The target was large ribosomal subunit protein uL29, with the sequence MAETKKTAKAAVVKTVDDLKKELAEKRNDLLQAKRSRAAGELVNPKALRSLRKDIARLLTQINEKESK

The starting binder was a nanobody with the sequence ELQLVESGGGLVQAGGSLTVSCAASGDLTSFMMTGWSRQAPGKERELVAEIYSNGIIVYADTVKGRFTISRDNAKNTLYLQMNSLKPEDTAMYYCAADRLTDDDYDPDHWGQGTQVTVSG

A model of the two together, with the target as the first chain:
């Protein structure tokens, strides 16, 4: 079975471009949450922590794909 | 305390080009991320482009292929080259630096912004 490489190795294998798009989305979410907190709104700290963990994971995945 | 000062904004015709700059009072290489965001009238602030400390560069889909982010470490200056400008790019452009630490992280460092207006 020659070509299911994106799906056969992992059900959600993503390109660098896909990962960068996700990173930008998570960065925007974090941006909005931090602005809401600065404006005095209650922000769920678990959501902030989850966003930071997702961002770190995405940066690691992108770095692995862009480096040798 | 890090201070960020944007400059280079102005009025430009659709299809034109403009470079905005961000001068930093401190070492930008000490931050995990340095980058640009923008806020158009009546809209939420949004990411435009970011450079990460490991060399990763990210662009918003709306500017990908038209904008180029760069940094001159000798001058402690971040740049955004904007080509093929559209009226939709009209916004206040903000420079930012972020350490991306845990969720107890202090607020991001932002400049005061520079206005870019693209007339159709």
């Amino acid at each position: 079975m020659a070509e299911t490489k994106k799906t056969a190795k992992a059900a959600v294998v993503k390109t660098v471009d896909d990962l960068k798009k996700e990173l930008a989305e998570k960065r925007n979410d974090l941006l909005q949450a931090k602005r809401s907190r600065a404006a005095g709104e209650l922000v769920n700290p678990k959501a902030l922590r989850s966003l930071r963990k997702d961002i770190a994971r995405l940066l690691t995945q992108i770095n692995e794909k862009e480096s040798k | 305390e890090l201070q960020l000062v944007e400059s280079g904004g102005g009025l430009v015709q659709a299809g034109g080009s403009l470079t905005v700059s961000c001068a930093a009072s401190g070492d930008l290489t000490s931050f995990m991320m340095t980058g640009w965001s923008r806020q158009a009238p009546g809209k939420e602030r949004e990411l435009v482009a970011e450079i990460y400390s490991n060399g990763i560069i990210v662009y918003a889909d709306t500017v990908k292929g038209r904008f180029t982010i760069s940094r001159d470490n000798a001058k402690n200056t971040l740049y955004l080259q904007m080509n093929s400008l559209k009226p939709e790019d009209t916004a206040m452009y903000y420079c930012a630096a972020d350490r991306l630490t845990d969720d107890d992280y202090d607020p991001d460092h932002w400049g005061q912004g520079t206005q870019v207006t693209v007339s159709g």

The site lay along target helices, where the basic K20, K21, R27, K34 and R52 accompanied the nonpolar L23, L31, L59 and I62. The binder's CDR2 residues Y52, I56 and V58 covered much of this nonpolar surface, while its E50, D61, D98 and D108 formed salt bridges. Numbering is sequential along each chain and follows no antibody scheme. All structures and outcomes described here were computed rather than measured. Each candidate was made from the best design so far, termed the template.

With the replacement L100F, the binder was predicted to bind much like the template. This CDR3 leucine had only grazed the target, whereas the larger ring rested against target R52 and I55. Binder Y52 meanwhile lost its hydrogen bond to target R27, possibly offsetting the added contact. The template was retained.

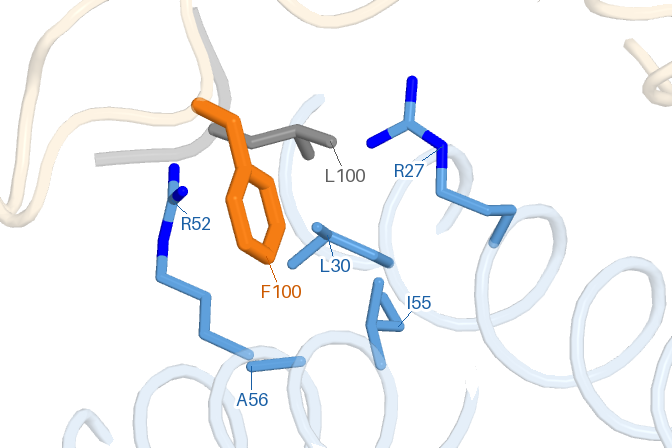
L100F near target R27, L30, R52 and I55, with the old side chain gray, the new one orange and target residues blue. Dashes in these pictures mark polar contacts in a single prediction; some don't hold up in repeat predictions, and the text doesn't count them.

Introduced into the template, I56H and D108N produced a loss in predicted binding. H56 gained a hydrogen bond to target E66 but left L59 and N63, while N108 gave up the salt bridge to target K34. Either loss could have been responsible, and neither replacement was kept.

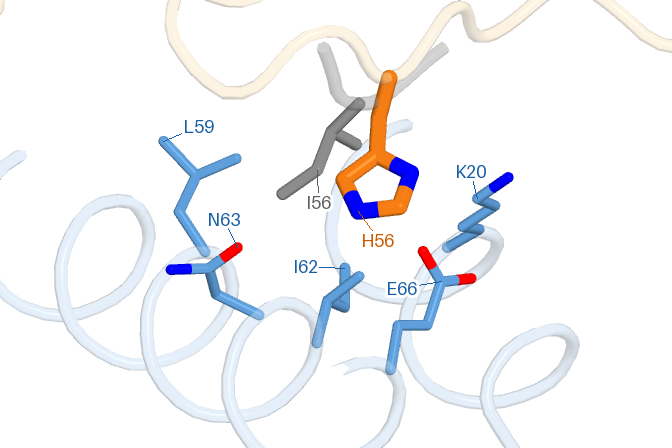
I56H beside target L59, I62, N63 and E66.

The candidate bearing I56Y and D102Y was expected to bind far worse than the template. It could not be placed reliably on the target. Tyrosine may have been too bulky where I56 had met target L59 and I62, and replacing binder D102 removed a negative charge near target R52.

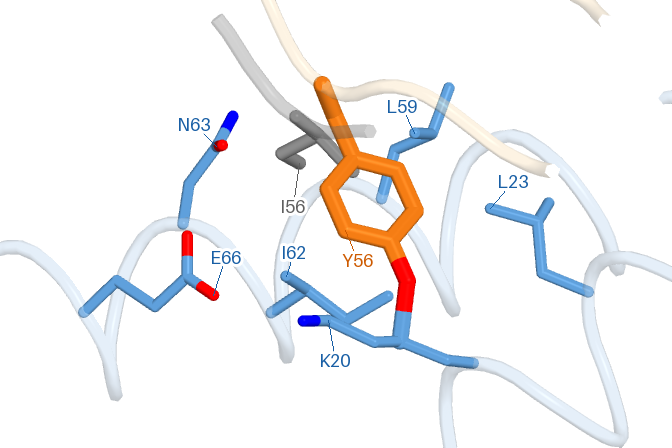
I56Y with target L59, I62, N63 and E66.

With V58K and Y105T, the modelled complex weakened greatly, and its arrangement became uncertain. V58 had nestled against target K20, L23 and A24, where lysine would plausibly suffer both burial and charge repulsion. Binder Y105 had made no steady contact, although its contribution was not isolated.

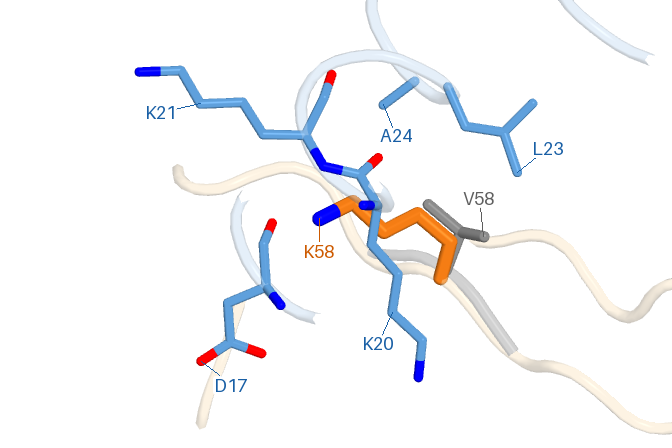
V58K, laid onto the template's pose, among target K20, K21, L23 and A24.

The pairing of Y52W and I57E was predicted to be detrimental to binding. Tryptophan extended the ring's contacts to target I55 but lacked the hydrogen bond to R27, and E57 lost the backbone hydrogen bond to target K20. The wider aromatic contact apparently did not compensate, and the pair was discarded.

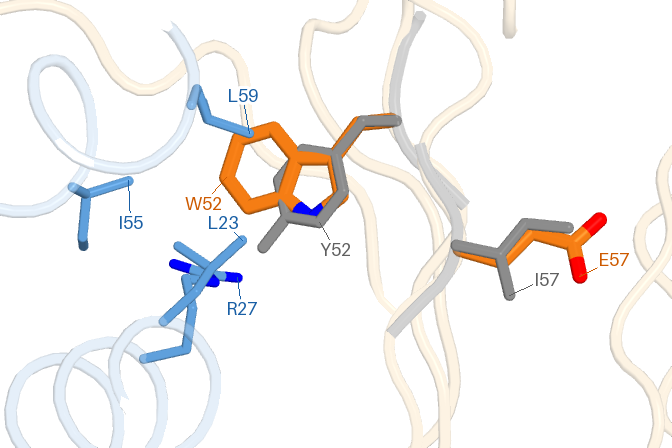
The Y52W, I57E candidate near target L23, R27, I55 and L59.

In the Y52E, Y105D candidate, computed binding was far weaker than in the template, and no dependable complex emerged. Although glutamate might have complemented target R27, it removed a ring that had also covered L23 and L59, a probable cost on so nonpolar a surface. The starting design remained the template.

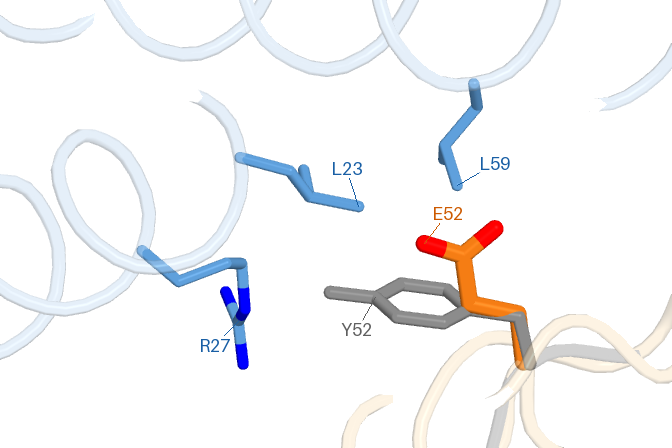
Y52E, laid onto the template's pose, with target L23, R27 and L59.

Swapping in Y52F and L100F gave a stronger predicted binder, which became the template. F52 preserved the contacts with target L23, R27 and L59, F100 lay against target L30, R52 and I55, and binder M33 reached target R27. Since L100F alone had been neutral, removing the hydroxyl at position 52 made the difference in this background, perhaps because a wholly nonpolar ring better suited the neighbouring leucines.

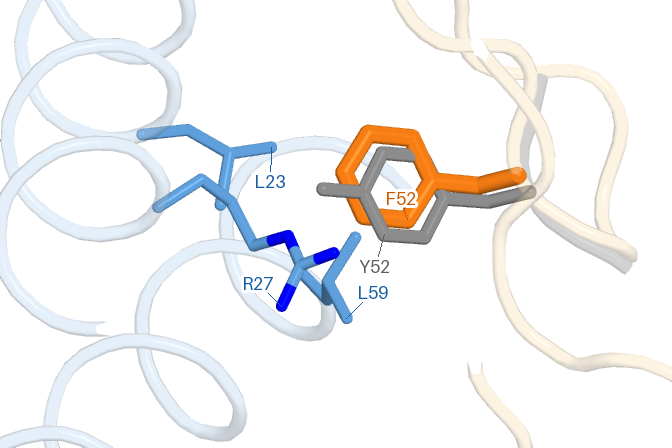
Y52F against target L23, R27 and L59.

Applied to this template, V58Y and F100I produced a large loss in predicted binding and were not kept. The binder's position was unresolved, so any explanation was tentative. Tyrosine may have crowded the target helix at A24, while isoleucine may have covered target R52 and I55 less well than the ring.

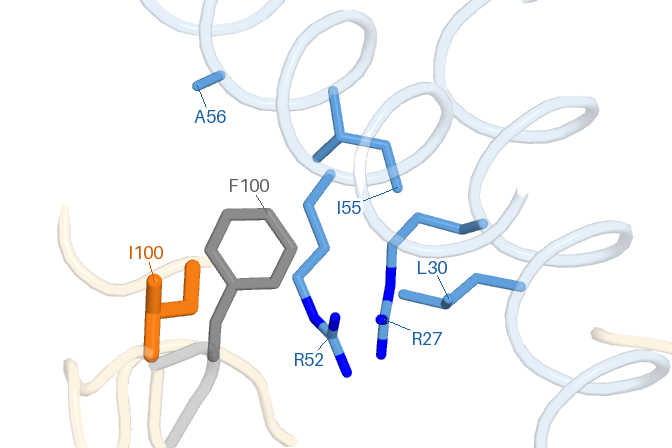
F100I, superimposed on the template's pose, near target L30, R52 and I55.

The binder carrying M33K and D103W was modelled as holding the target far less well, with no trustworthy orientation. Lysine would have brought positive charge beside target R27, and tryptophan exchanged an acid near target R52 for bulk. Both plausibly suited this basic surface poorly, and the template stood.

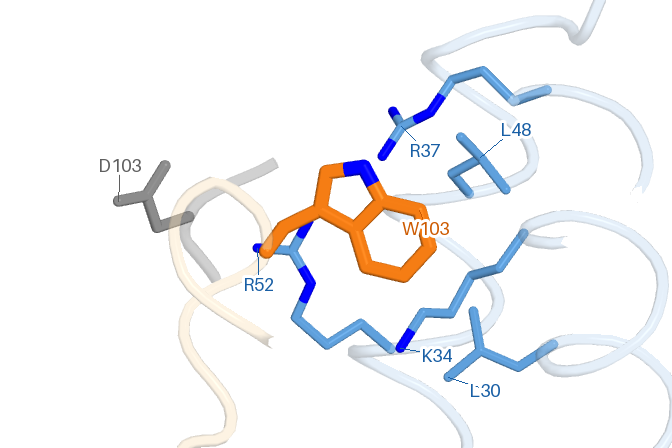
D103W with target K34, R37, L48 and R52.

Following F52R and D104T, the predicted complex weakened sharply and could not be defined with confidence. Arginine would have placed a charge between the target's L23 and L59 and beside its R27. Threonine could not maintain the salt bridge from binder D104 to target R52, so either replacement might have accounted for the rejection.

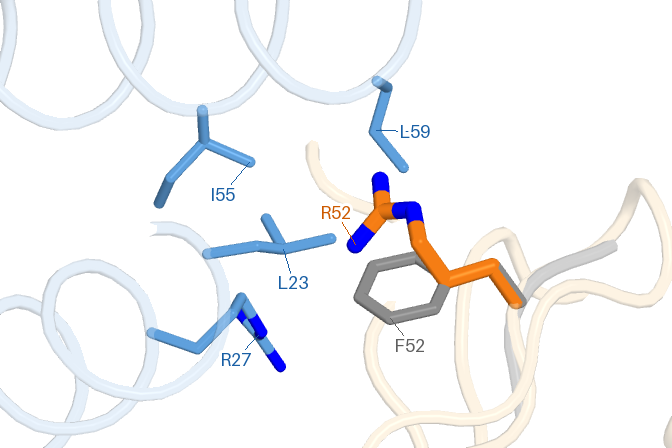
F52R, laid onto the template's pose, among target L23, R27, I55 and L59.

Together, F52Y and T101N were computed to be detrimental relative to the template. Tyrosine restored the hydrogen bond to target R27, but binder M33 lost contact with that arginine, and N101 lacked the backbone hydrogen bond to target R52. The recovered bond was evidently insufficient, and F52 and T101 stayed.

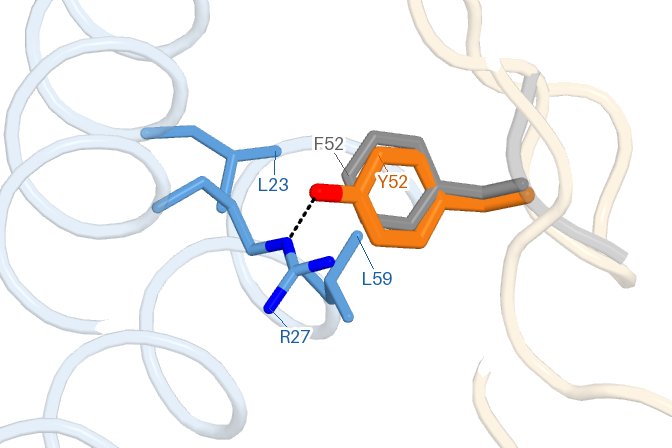
F52Y beside target L23, R27 and L59.

In the E50Q candidate, the predicted association was weaker than in the template. Glutamine still hydrogen-bonded to target R27, but the salt bridge disappeared, as did that between binder D104 and target R52. Because the side chain hardly changed in size, the result pointed to a need for negative charge, and E50 was retained.

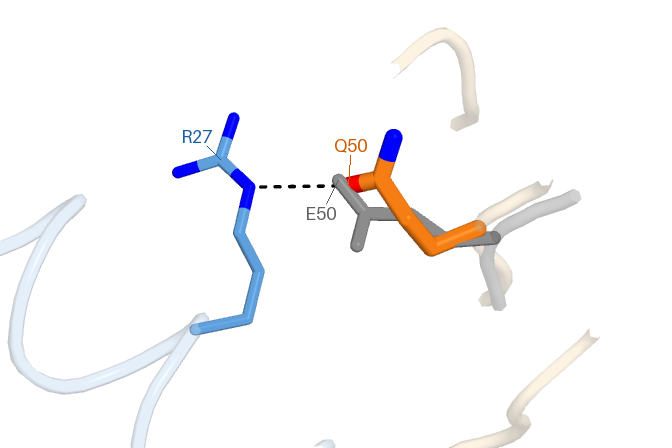
E50Q next to target R27.

With M32K swapped in, the binder was predicted to bind more strongly and became the template. This CDR1 methionine had made no steady contact, and lysine only brushed target L59. The contacts did not explain the gain.

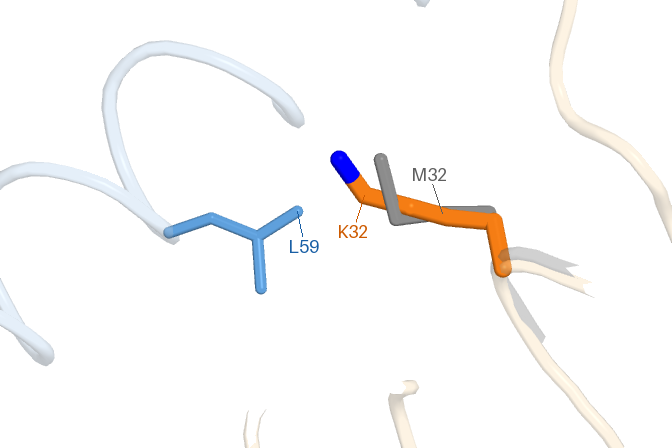
M32K near target L59.

Introducing E50P and N54L produced a large loss in computed binding, leaving no credible placement. Proline removed the charge that paired with target R27 and may have distorted the binder's backbone. The role of position 54, previously at the fringe of target N63, could not be separated, and both replacements were dropped.

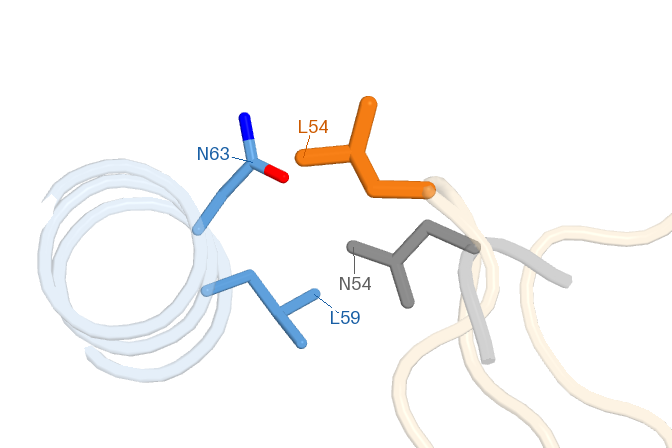
N54L with target L59 and N63.

The candidate bearing F52Y and I57D was expected to bind worse than the template and was set aside. D57 gained a salt bridge and a backbone hydrogen bond to target K20, but Y52 lost the ring's contact with target R27. This was consistent with a preference for phenylalanine, although a cost from the aspartate could not be excluded.

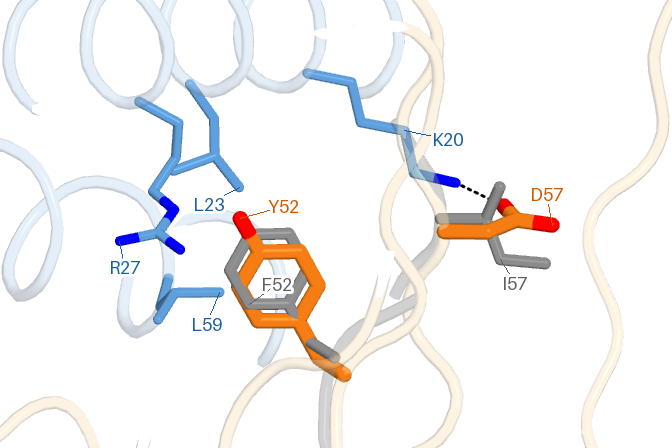
F52Y and I57D with target K20, L23, R27 and L59.

Owing to M33I and V58I, the modelled complex strengthened, and both were carried forward. I33 maintained the contact with target R27, while I58 kept valine's contacts with target K20, L23 and A24 and also reached R27. The extra carbon may have filled space beside the arginine, but neither replacement was tested alone.

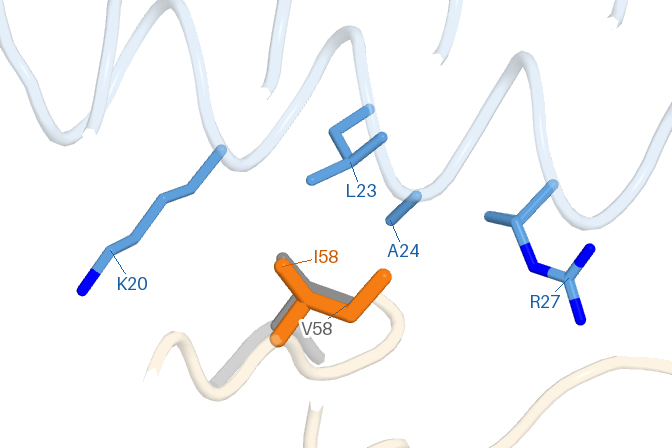
V58I against target K20, L23, A24 and R27.

Y105A was predicted to be neutral for binding. In the template the tyrosine leaned on target R37, which alanine scarcely reached. That contact therefore seemed to contribute little, and the template was unchanged.

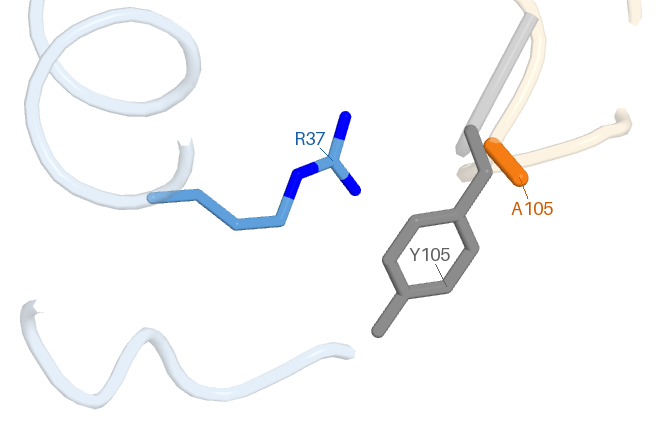
Y105A beside target R37.

The best design combined M32K, M33I, Y52F, V58I and L100F. Its interface was modelled with confidence, and it was predicted to bind far better than the starting nanobody. Its sequence was ELQLVESGGGLVQAGGSLTVSCAASGDLTSFKITGWSRQAPGKERELVAEIFSNGIIIYADTVKGRFTISRDNAKNTLYLQMNSLKPEDTAMYYCAADRFTDDDYDPDHWGQGTQVTVSG

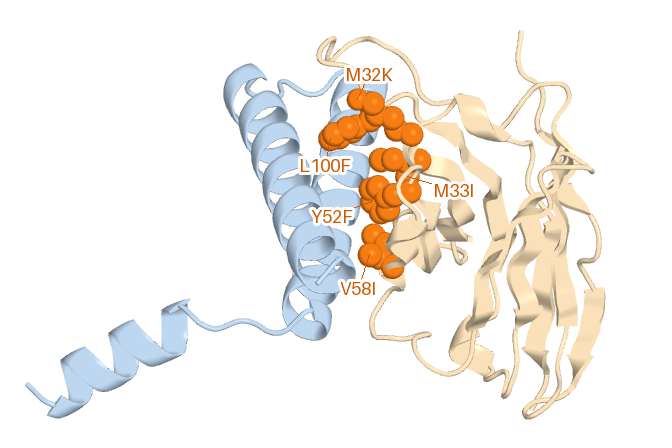
The final complex, with the target pale blue, the binder pale orange and side chains differing from the start as orange spheres.

Overall, the predictions favored a binder that surrounded target R27 with acidic and nonpolar side chains. Binder E50 and D98 supplied the salt bridges, with direct evidence for the charge at position 50, while I33, F52 and I58 enclosed the arginine. A plain phenyl ring was preferred at position 52, over target L23 and L59, and medium-sized aliphatic residues suited positions 56 and 58. Binder F100 covered target R52 and I55, though it brought no gain alone, and K32 helped for reasons unexplained. Further salt bridges joined binder D61 to target K21, binder D98 and D108 to target K34, and binder D104 to target R52, while the framework's L47 and W110 lay against target N28 and L31, respectively. Binder position 105 tolerated alanine.

The predictions disfavored candidates that put charge at binder positions 33, 52 or 58, rings at 56 or 58, or acids at 57, and those that removed acids facing the target's basic residues. Most of these cautions came from paired replacements, so they applied more firmly to the combinations than to any single position.